A minibinder for a bacterial secondary thiamine-phosphate synthase enzyme

The starting design is a 64-residue minibinder that rests two helices against its target, a secondary thiamine-phosphate synthase enzyme from bacteria. All structures and outcomes here are computed rather than measured, and real binding may differ.

Target sequence: MQTIQLKTSHKSEMIEITEIVKEAVIRSGVSNGSCIVYSPHTTTGVLLFENVDPNLQRDYLAHMSRLVPKSDRYAHGTNADAHLKSALCGNSVSIPVVDAKLMLGQWQGIFFCEFDGPRDERTLYIKVVNG

Starting design: SEHRELIYQAAKIHRSTLNRARWRKGSGLTAADVLRKRTAFWARLESMSVEELRVLLAELEAAQ

A model of the two together, with the target as the first chain:
């Protein structure tokens, strides 16, 4: 399993990590199996998303802010919106590996989302499972 | 449409180039820098004709 540390610079941010995950599959030596990408934080997310039209990243973050506005009315307190966004996004994806390649669709990328940044260090786990 | 297909192909090559540069040691590029550059390039592509896009795509493919 590979551990990656990411720095985030904004309150909300999407970072495309597709190339890091591809590198991790190569390093694993697994040709056929599954790749799990997981972030162990309750204020972050991992998703498969279109990575060609860059406007979609801004649209996603803007829409999440409309769905879960910042508010003092949440019982949890000051960062409750980040926790709710994280839960809506999800914290992991699984991608098939065939012939040492991630089986991503031609428009799919892998994204890490920050919902409570900036942070000097966010953790990402990449587990490639032989299958 | 051919116009949209050409935009997507050109944007895909540009994205790959920027993402490789982003993760290169000592690059200094942030995710925000990459998104800003990609957004500007996308707007440029949207302003181009099919003929201009064909020329640009050929140049991008040759430079890969």
């Amino acid at each position: 399993m590979q551990t990656i540390q990411l720095k985030t610079s904004h309150k909300s941010e999407m970072i495309e990590i597709t190339e890091i995950v591809k590198e991790a599959v190569i390093r694993s030596g697994v040709s056929n199996g599954s790749c799990i990408v997981y972030s162990p934080h309750t204020t972050t997310g991992v998703l498969l998303f279109e990575n060609v039209d860059p406007n979609l990243q801004r649209d996603y973050l803007a829409h999440m802010s409309r769905l879960v506005p910042k508010s003092d009315r949440y019982a949890h307190g000051t960062n409750a919106d980040a926790h709710l966004k994280s839960a809506l996004c999800g914290n992991s994806v699984s991608i098939p590996v065939v012939d040492a390649k991630l089986m991503l669709g031609q428009w799919q990328g892998i994204f890490f989302c920050e919902f409570d940044g900036p942070r000097d260090e966010r953790t990402l786990y990449i587990k490639v499972v032989n299958g | 449409s051919e116009h949209r297909e050409l935009i997507y192909q050109a944007a895909k090559i540009h994205r790959s180039t920027l993402n490789r540069a982003r993760w290169r040691k000592g690059s200094g590029l942030t995710a925000a820098d990459v998104l800003r550059k990609r957004t500007a390039f996308w707007a440029r592509l949207e302003s181009m004709s099919v003929e201009e896009l064909r020329v640009l795509l050929a140049e991008l493919e040759a430079a890969q």

On the binder's first helix, Y8 hydrogen-bonds to target E50 and lies against target V52 and W107. Binder R15 forms a salt bridge with target E16 and touches target N51, while binder N19 hydrogen-bonds to the same glutamate. Binder W23 covers a hydrophobic patch made of target L6, I15 and I20.

On the second helix, binder A31 meets target I15, L35 meets target P54 and Q57, and T39 meets target R58. Binder R38 hydrogen-bonds to the target backbone at N51 and V52, and binder W42 lies across target V52, D53 and P54.

Every substitution is in the binder. Each design is made from and compared with the reference, the best design so far, which is initially the starting design.

1. What is the impact of R15->L + W23->S + W42->R on binding strength? Prediction: It decreases sharply. The substitutions remove the salt bridge to target E16 and a large aromatic ring from each interface helix. The binder cannot be placed reliably, so its new contacts are unknown. The reference stays.

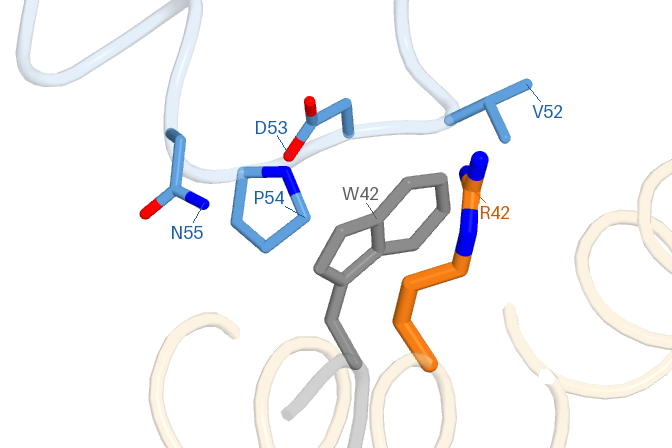
W42->R near target V52, D53, P54 and N55, with the old side chain gray, the new one orange and target residues blue. Here and below, any dashes link polar atoms that lie close in one sampled model; the discussion ignores those that don't recur across predictions.

2. Does K12->L + W23->K + W42->H push affinity up or down? Prediction: Far down, and the reference is unchanged. Binder K12 only grazes target V52 and Q106, so losing the tryptophans' broad nonpolar surfaces is the likelier cause, though there is no dependable pose to confirm it.

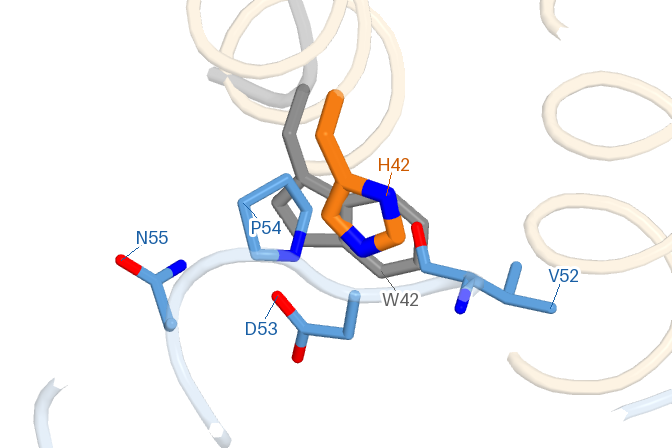
W42->H beside target V52, D53, P54 and N55.

3. Does Y8->D + R15->K + R38->E strengthen or weaken the complex? Prediction: It weakens it, and the design is dropped. Its placement is uncertain, but acids replace the hydrogen-bond donors to target E50 and the N51 and V52 backbone. Repulsion from this already acidic region is plausible.

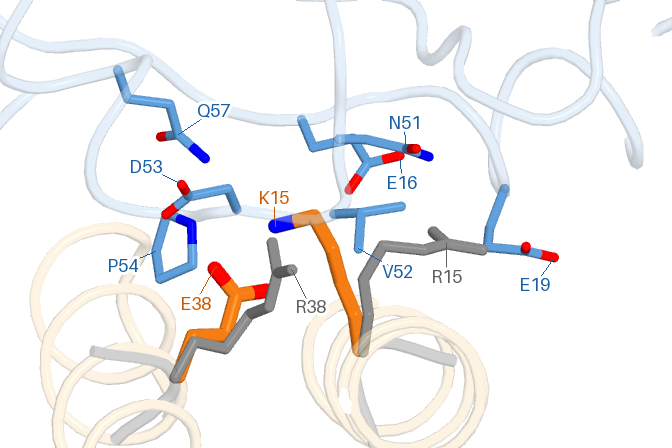
R38->E + R15->K with target E16, N51, V52 and P54.

4. Is binding up, down or flat after Q9->L + R15->Y + W42->K? Prediction: Steeply down, with no convincing bound arrangement. Binder Q9 has little contact with target W107 to lose. Giving up both the salt bridge to target E16 and the ring over target V52 to P54 probably matters more. The reference holds.

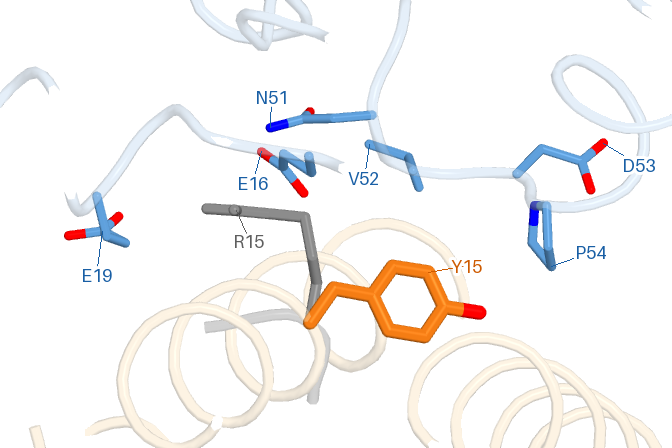
R15->Y near target E16, E19 and N51.

5. Is binding impaired by K12->L + R15->H + T39->W? Prediction: Yes, and the reference stays. Binder L12 settles against target V52 and W107, W39 spreads over target P54, N55 and R58, and binder N19 and R20 gain packing on target E16 and E19, respectively. However, binder H15 trades the salt bridge for a hydrogen bond to the target V52 backbone, and binder L35 leaves target P54. The added packing apparently cannot repay these losses.

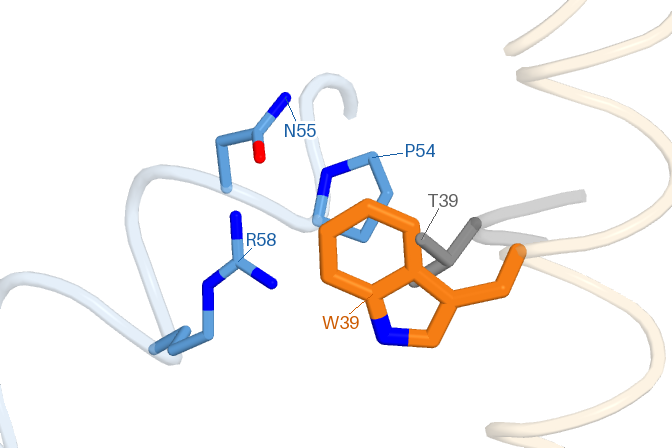
T39->W with target P54, N55 and R58.

6. How does Y8->I + R15->I + A32->H affect binding strength? Prediction: It decreases greatly, so nothing is kept. Isoleucine side chains cannot reproduce the polar bonds to target E50 and E16, and histidine adds bulk where binder A32 skims target H10 and E13. Without a trustworthy pose, these remain possible causes only.

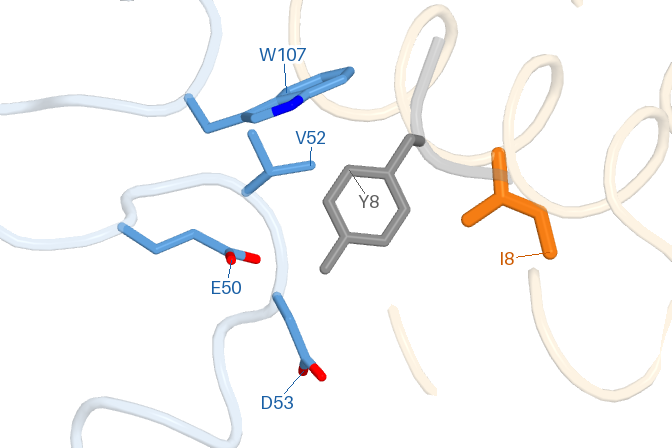
Y8->I near target E50, V52 and W107, with the variant overlaid on the earlier design's pose.

7. Which way does R15->K + R22->K + R38->N move affinity? Prediction: Down, by a wide margin. The lysines keep their positive charge near target E16 and I15, but asparagine may be too short to reach the target backbone at N51 and V52. No clear binding geometry emerges to separate the effects, and the reference stands.

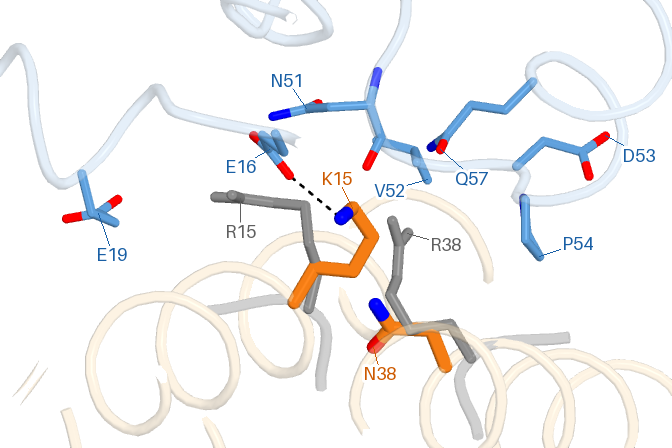
R15->K + R38->N with target E16, N51, V52 and P54.

8. Is the complex stronger or weaker with L35->Q + W42->F + R44->E? Prediction: Much weaker, and the design is set aside. Binder L35 and W42 both lean on target P54 in the reference, whereas R44 has no lasting target contact. Thinner packing around that proline could be responsible, but the new contacts are unresolved.

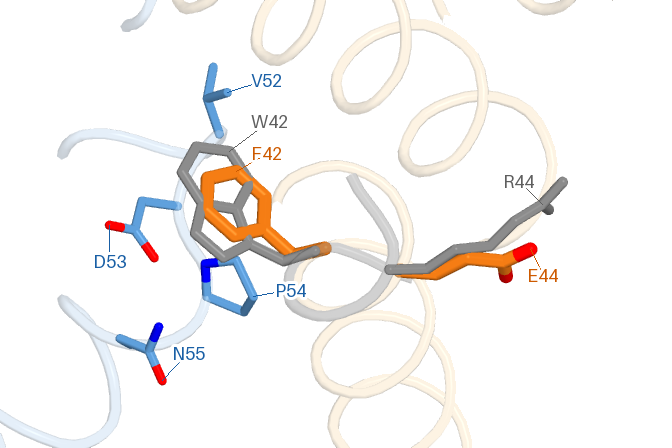
W42->F + R44->E, shown with target V52, D53, P54 and N55.

9. Up, down or flat: where does binding go after R15->L + R38->S + T39->W? Prediction: Down. The arginines that bond to target E16 and the N51 and V52 backbone are both gone, and a larger side chain near target R58 seems not to compensate. The pose is uncertain, and the reference remains.

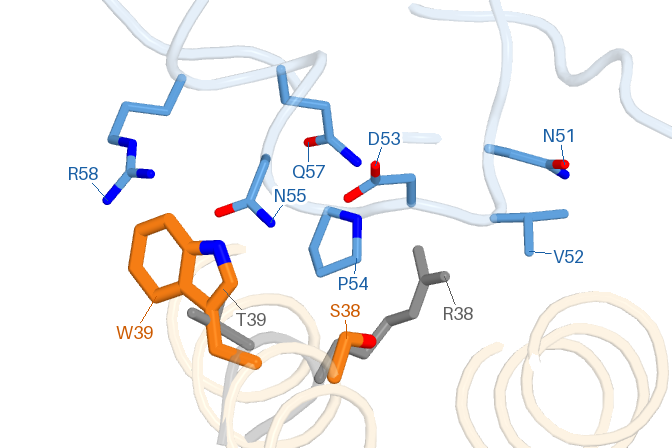
R38->S + T39->W near target N51, V52, P54 and R58.

10. Does Y8->F + K12->M + A31->R impair binding? Prediction: Yes, severely, so the reference is kept. Phenylalanine lacks the hydroxyl that bonds to target E50, and arginine puts a long, charged chain where alanine fits against target I15. Either could contribute, though the binder finds no reliable position.

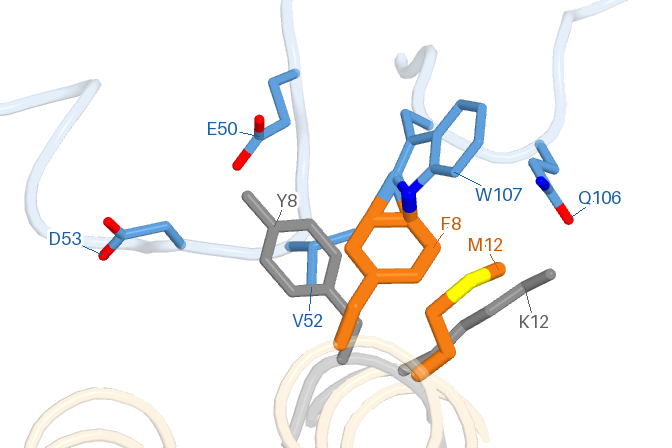
Y8->F + K12->M with target E50, V52, Q106 and W107.

11. What does N19->Y + W23->R + W42->K do to binding strength? Prediction: It falls sharply, and the design is discarded. The asparagine that bonds to target E16 is replaced, and both tryptophans become charged residues. No credible pose results, plausibly because charges are a poor match for the largely nonpolar surfaces those rings cover.

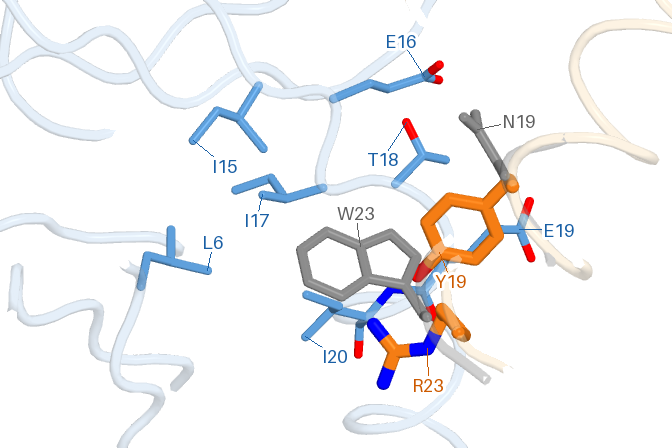
W23->R + N19->Y near target L6, I15, E16 and I20, with the variant overlaid on the earlier design's pose.

12. Would R22->F + L35->Q + K37->R push affinity up or down? Prediction: Up, and this design becomes the reference. Binder F22 rests on target I15, which arginine only brushed, while binder Q35 and R37 make no consistent contact. Binder K12 gains a hydrogen bond to the target Q106 backbone and packing on target W107, and binder R15 now also packs against target E16. The hydrophobic match at binder position 22 is a likely contributor, though it is not tested alone.

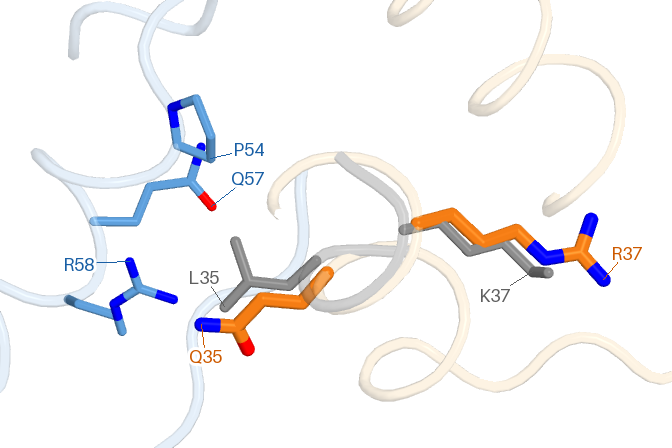
L35->Q + K37->R, shown with target P54, Q57 and R58.

13. Does R15->M + W23->R + W42->F strengthen or weaken the complex? Prediction: It weakens it greatly. In the reference, binder W23 covers target L6, I15, I17 and I20 and hydrogen-bonds to the target E16 backbone. Putting a charge there while removing the salt bridge and shrinking binder W42 probably undermines both helices' contacts, although the pose is unresolved. Nothing carries forward.

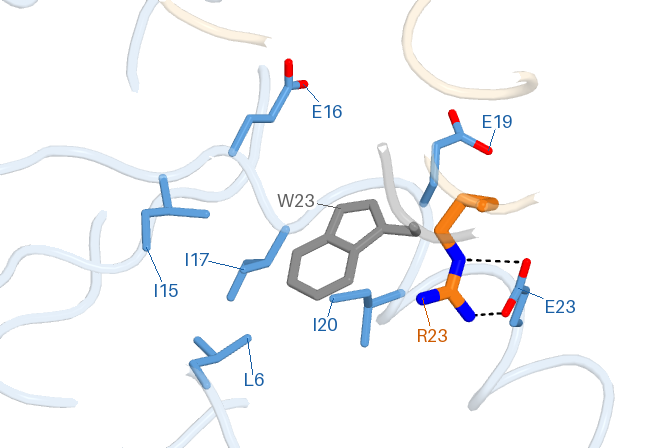
W23->R near target L6, I15, E16, I17 and I20.

14. Is binding up, down or flat with R15->K + W23->F + A31->E? Prediction: Far down, and the reference stays. Binder K15 keeps the salt bridge to target E16 and bonds to the target N51 backbone. But binder F23 and E31 have no stable contacts, and binder F22 loses target I15. This end of the binder appears to lift away, perhaps because glutamate is ill suited to lying against that isoleucine.

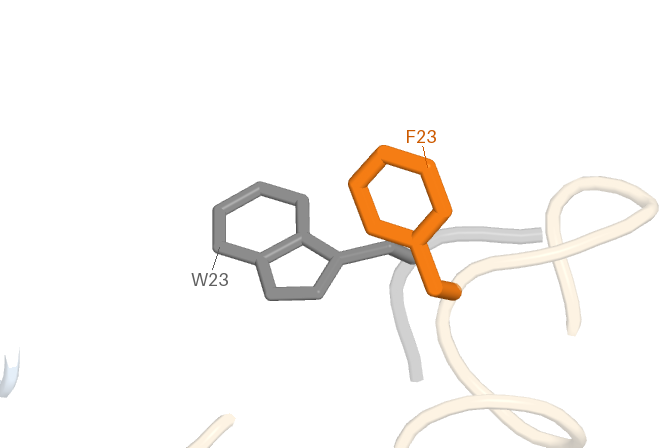
W23->F, with the old binder overlaid on the new pose and no target residue close enough to draw.

15. Is binding impaired by H3->R + W23->F + R38->A? Prediction: Not at all; it is enhanced, and this design becomes the reference. Binder F23 now sits on target L6, I17 and I20, so phenylalanine can fit here. Binder A38 gives up arginine's hydrogen bonds but still touches target P54, binder R3 makes no regular contact, and binder R15 loses its packing on target E16 while keeping the salt bridge. Binder N19 gains hydrogen bonds to the target backbone at E16, T18 and E19, suggesting that the smaller side chains let the first helix seat better.

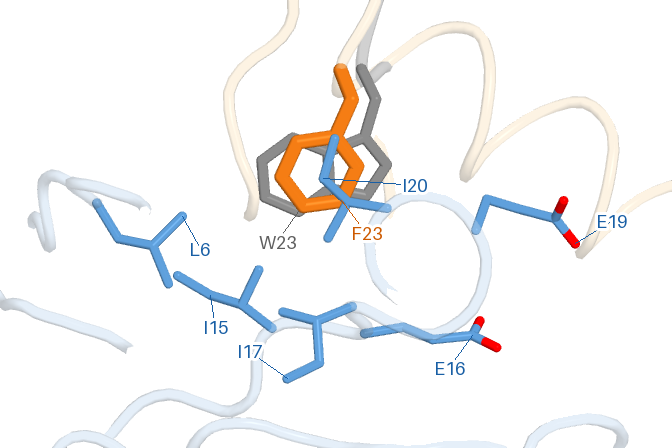
W23->F near target L6, I15, I17 and I20.

16. What is the effect of Y8->W + S16->Y + F23->V on binding strength? Prediction: A large decrease, leaving the reference in place. Binder W8 adds contact with target D53 but loses the hydrogen bond to target E50. Binder Y16 and V23 touch target E19, yet the valine misses target L6 and I17. Binder N19 exchanges its bonds to the target E16 and T18 backbone for one to the E16 side chain, and binder K12 leaves target W107. The new contacts seem worth less than the old.

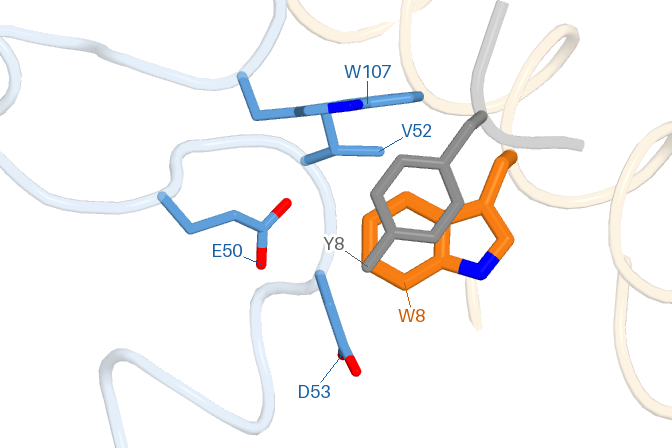
Y8->W with target E50, V52, D53 and W107.

17. Does E5->L + R15->K + F22->Y move affinity up or down? Prediction: Neither direction, it seems, so the reference is retained. Binder K15 preserves the salt bridge to target E16, and binder Y22 preserves ring contact with target I15. Binder L5 gains packing on target W107 as binder K12 loses it, possibly an even trade.

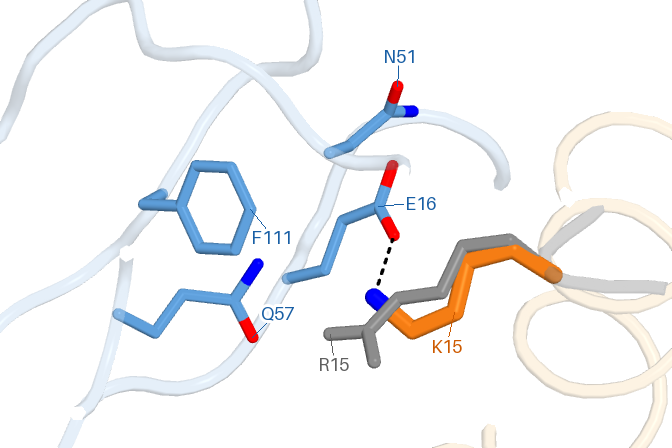
R15->K with target E16, N51, Q57 and F111.

18. Does A11->M + K12->T + F23->D make the complex stronger or weaker? Prediction: Much weaker, with no dependable pose, and the design is dropped. Aspartate would face the hydrophobic target L6, I17 and I20, and threonine probably lacks lysine's reach to target Q106 and W107. Methionine may also crowd target V52, which binder A11 only skims.

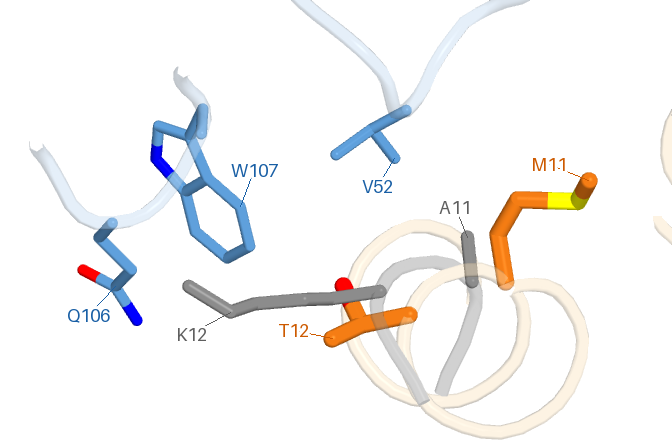
K12->T + A11->M near target V52, Q106 and W107.

19. Up, down or flat: how is binding after K12->M + R15->K + A31->K? Prediction: Sharply down, and the reference holds. The new contacts cannot be assigned. Since design 17 tolerates binder K15, suspicion falls on methionine, which cannot donate a side-chain hydrogen bond to target Q106, and on lysine's bulk where binder A31 meets target E13 and I15.

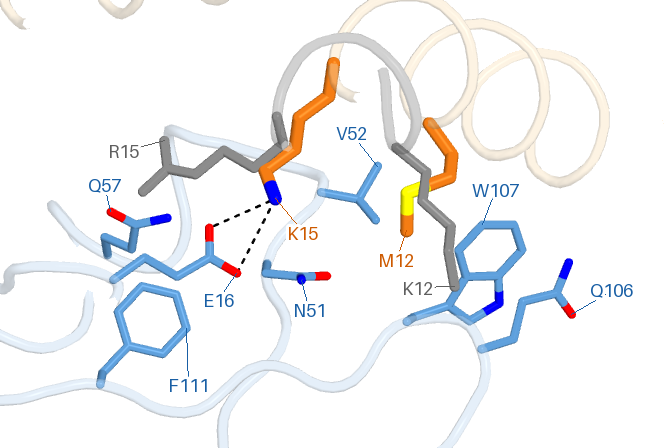
K12->M + R15->K with target E16, V52, Q106 and W107.

The best design overall is design 15, which is predicted to bind far better than the start. It carries H3->R + R22->F + W23->F + L35->Q + K37->R + R38->A.

Final design: SERRELIYQAAKIHRSTLNRAFFRKGSGLTAADVQRRATAFWARLESMSVEELRVLLAELEAAQ

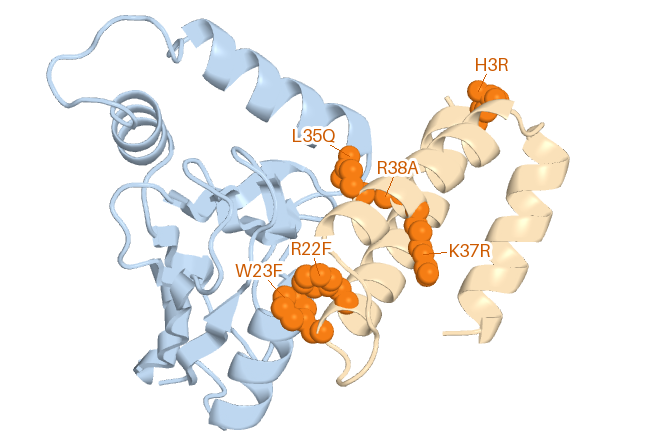
The whole final complex, with the target pale blue, the binder pale orange and side chains that differ from the start as orange spheres.

What does this target want from a binder? The predictions favor aromatic rings at binder positions 22 and 23, covering target I15 and the neighboring L6, I17 and I20. Nearby they favor polar partners: a positive charge at binder 15 for target E16, binder R20 for target E19, and binder N19 for the target backbone. Binder Y8 and K12 complete the first helix's contacts, bonding to target E50 and Q106 while lying against target V52 and W107.

On the second helix, the favored arrangement keeps binder A31 small and W42 across target V52 to P54. Alanine suffices at binder 38 in the final design, where binder Q35 hydrogen-bonds to the target P54 backbone.

The predictions disfavor charged or small residues at binder 23, long charged residues at 31, loss of the positive charge at 15, and replacement of binder Y8, K12 or W42. Because the substitutions always come in groups, each of these preferences is an inference from the combinations tried.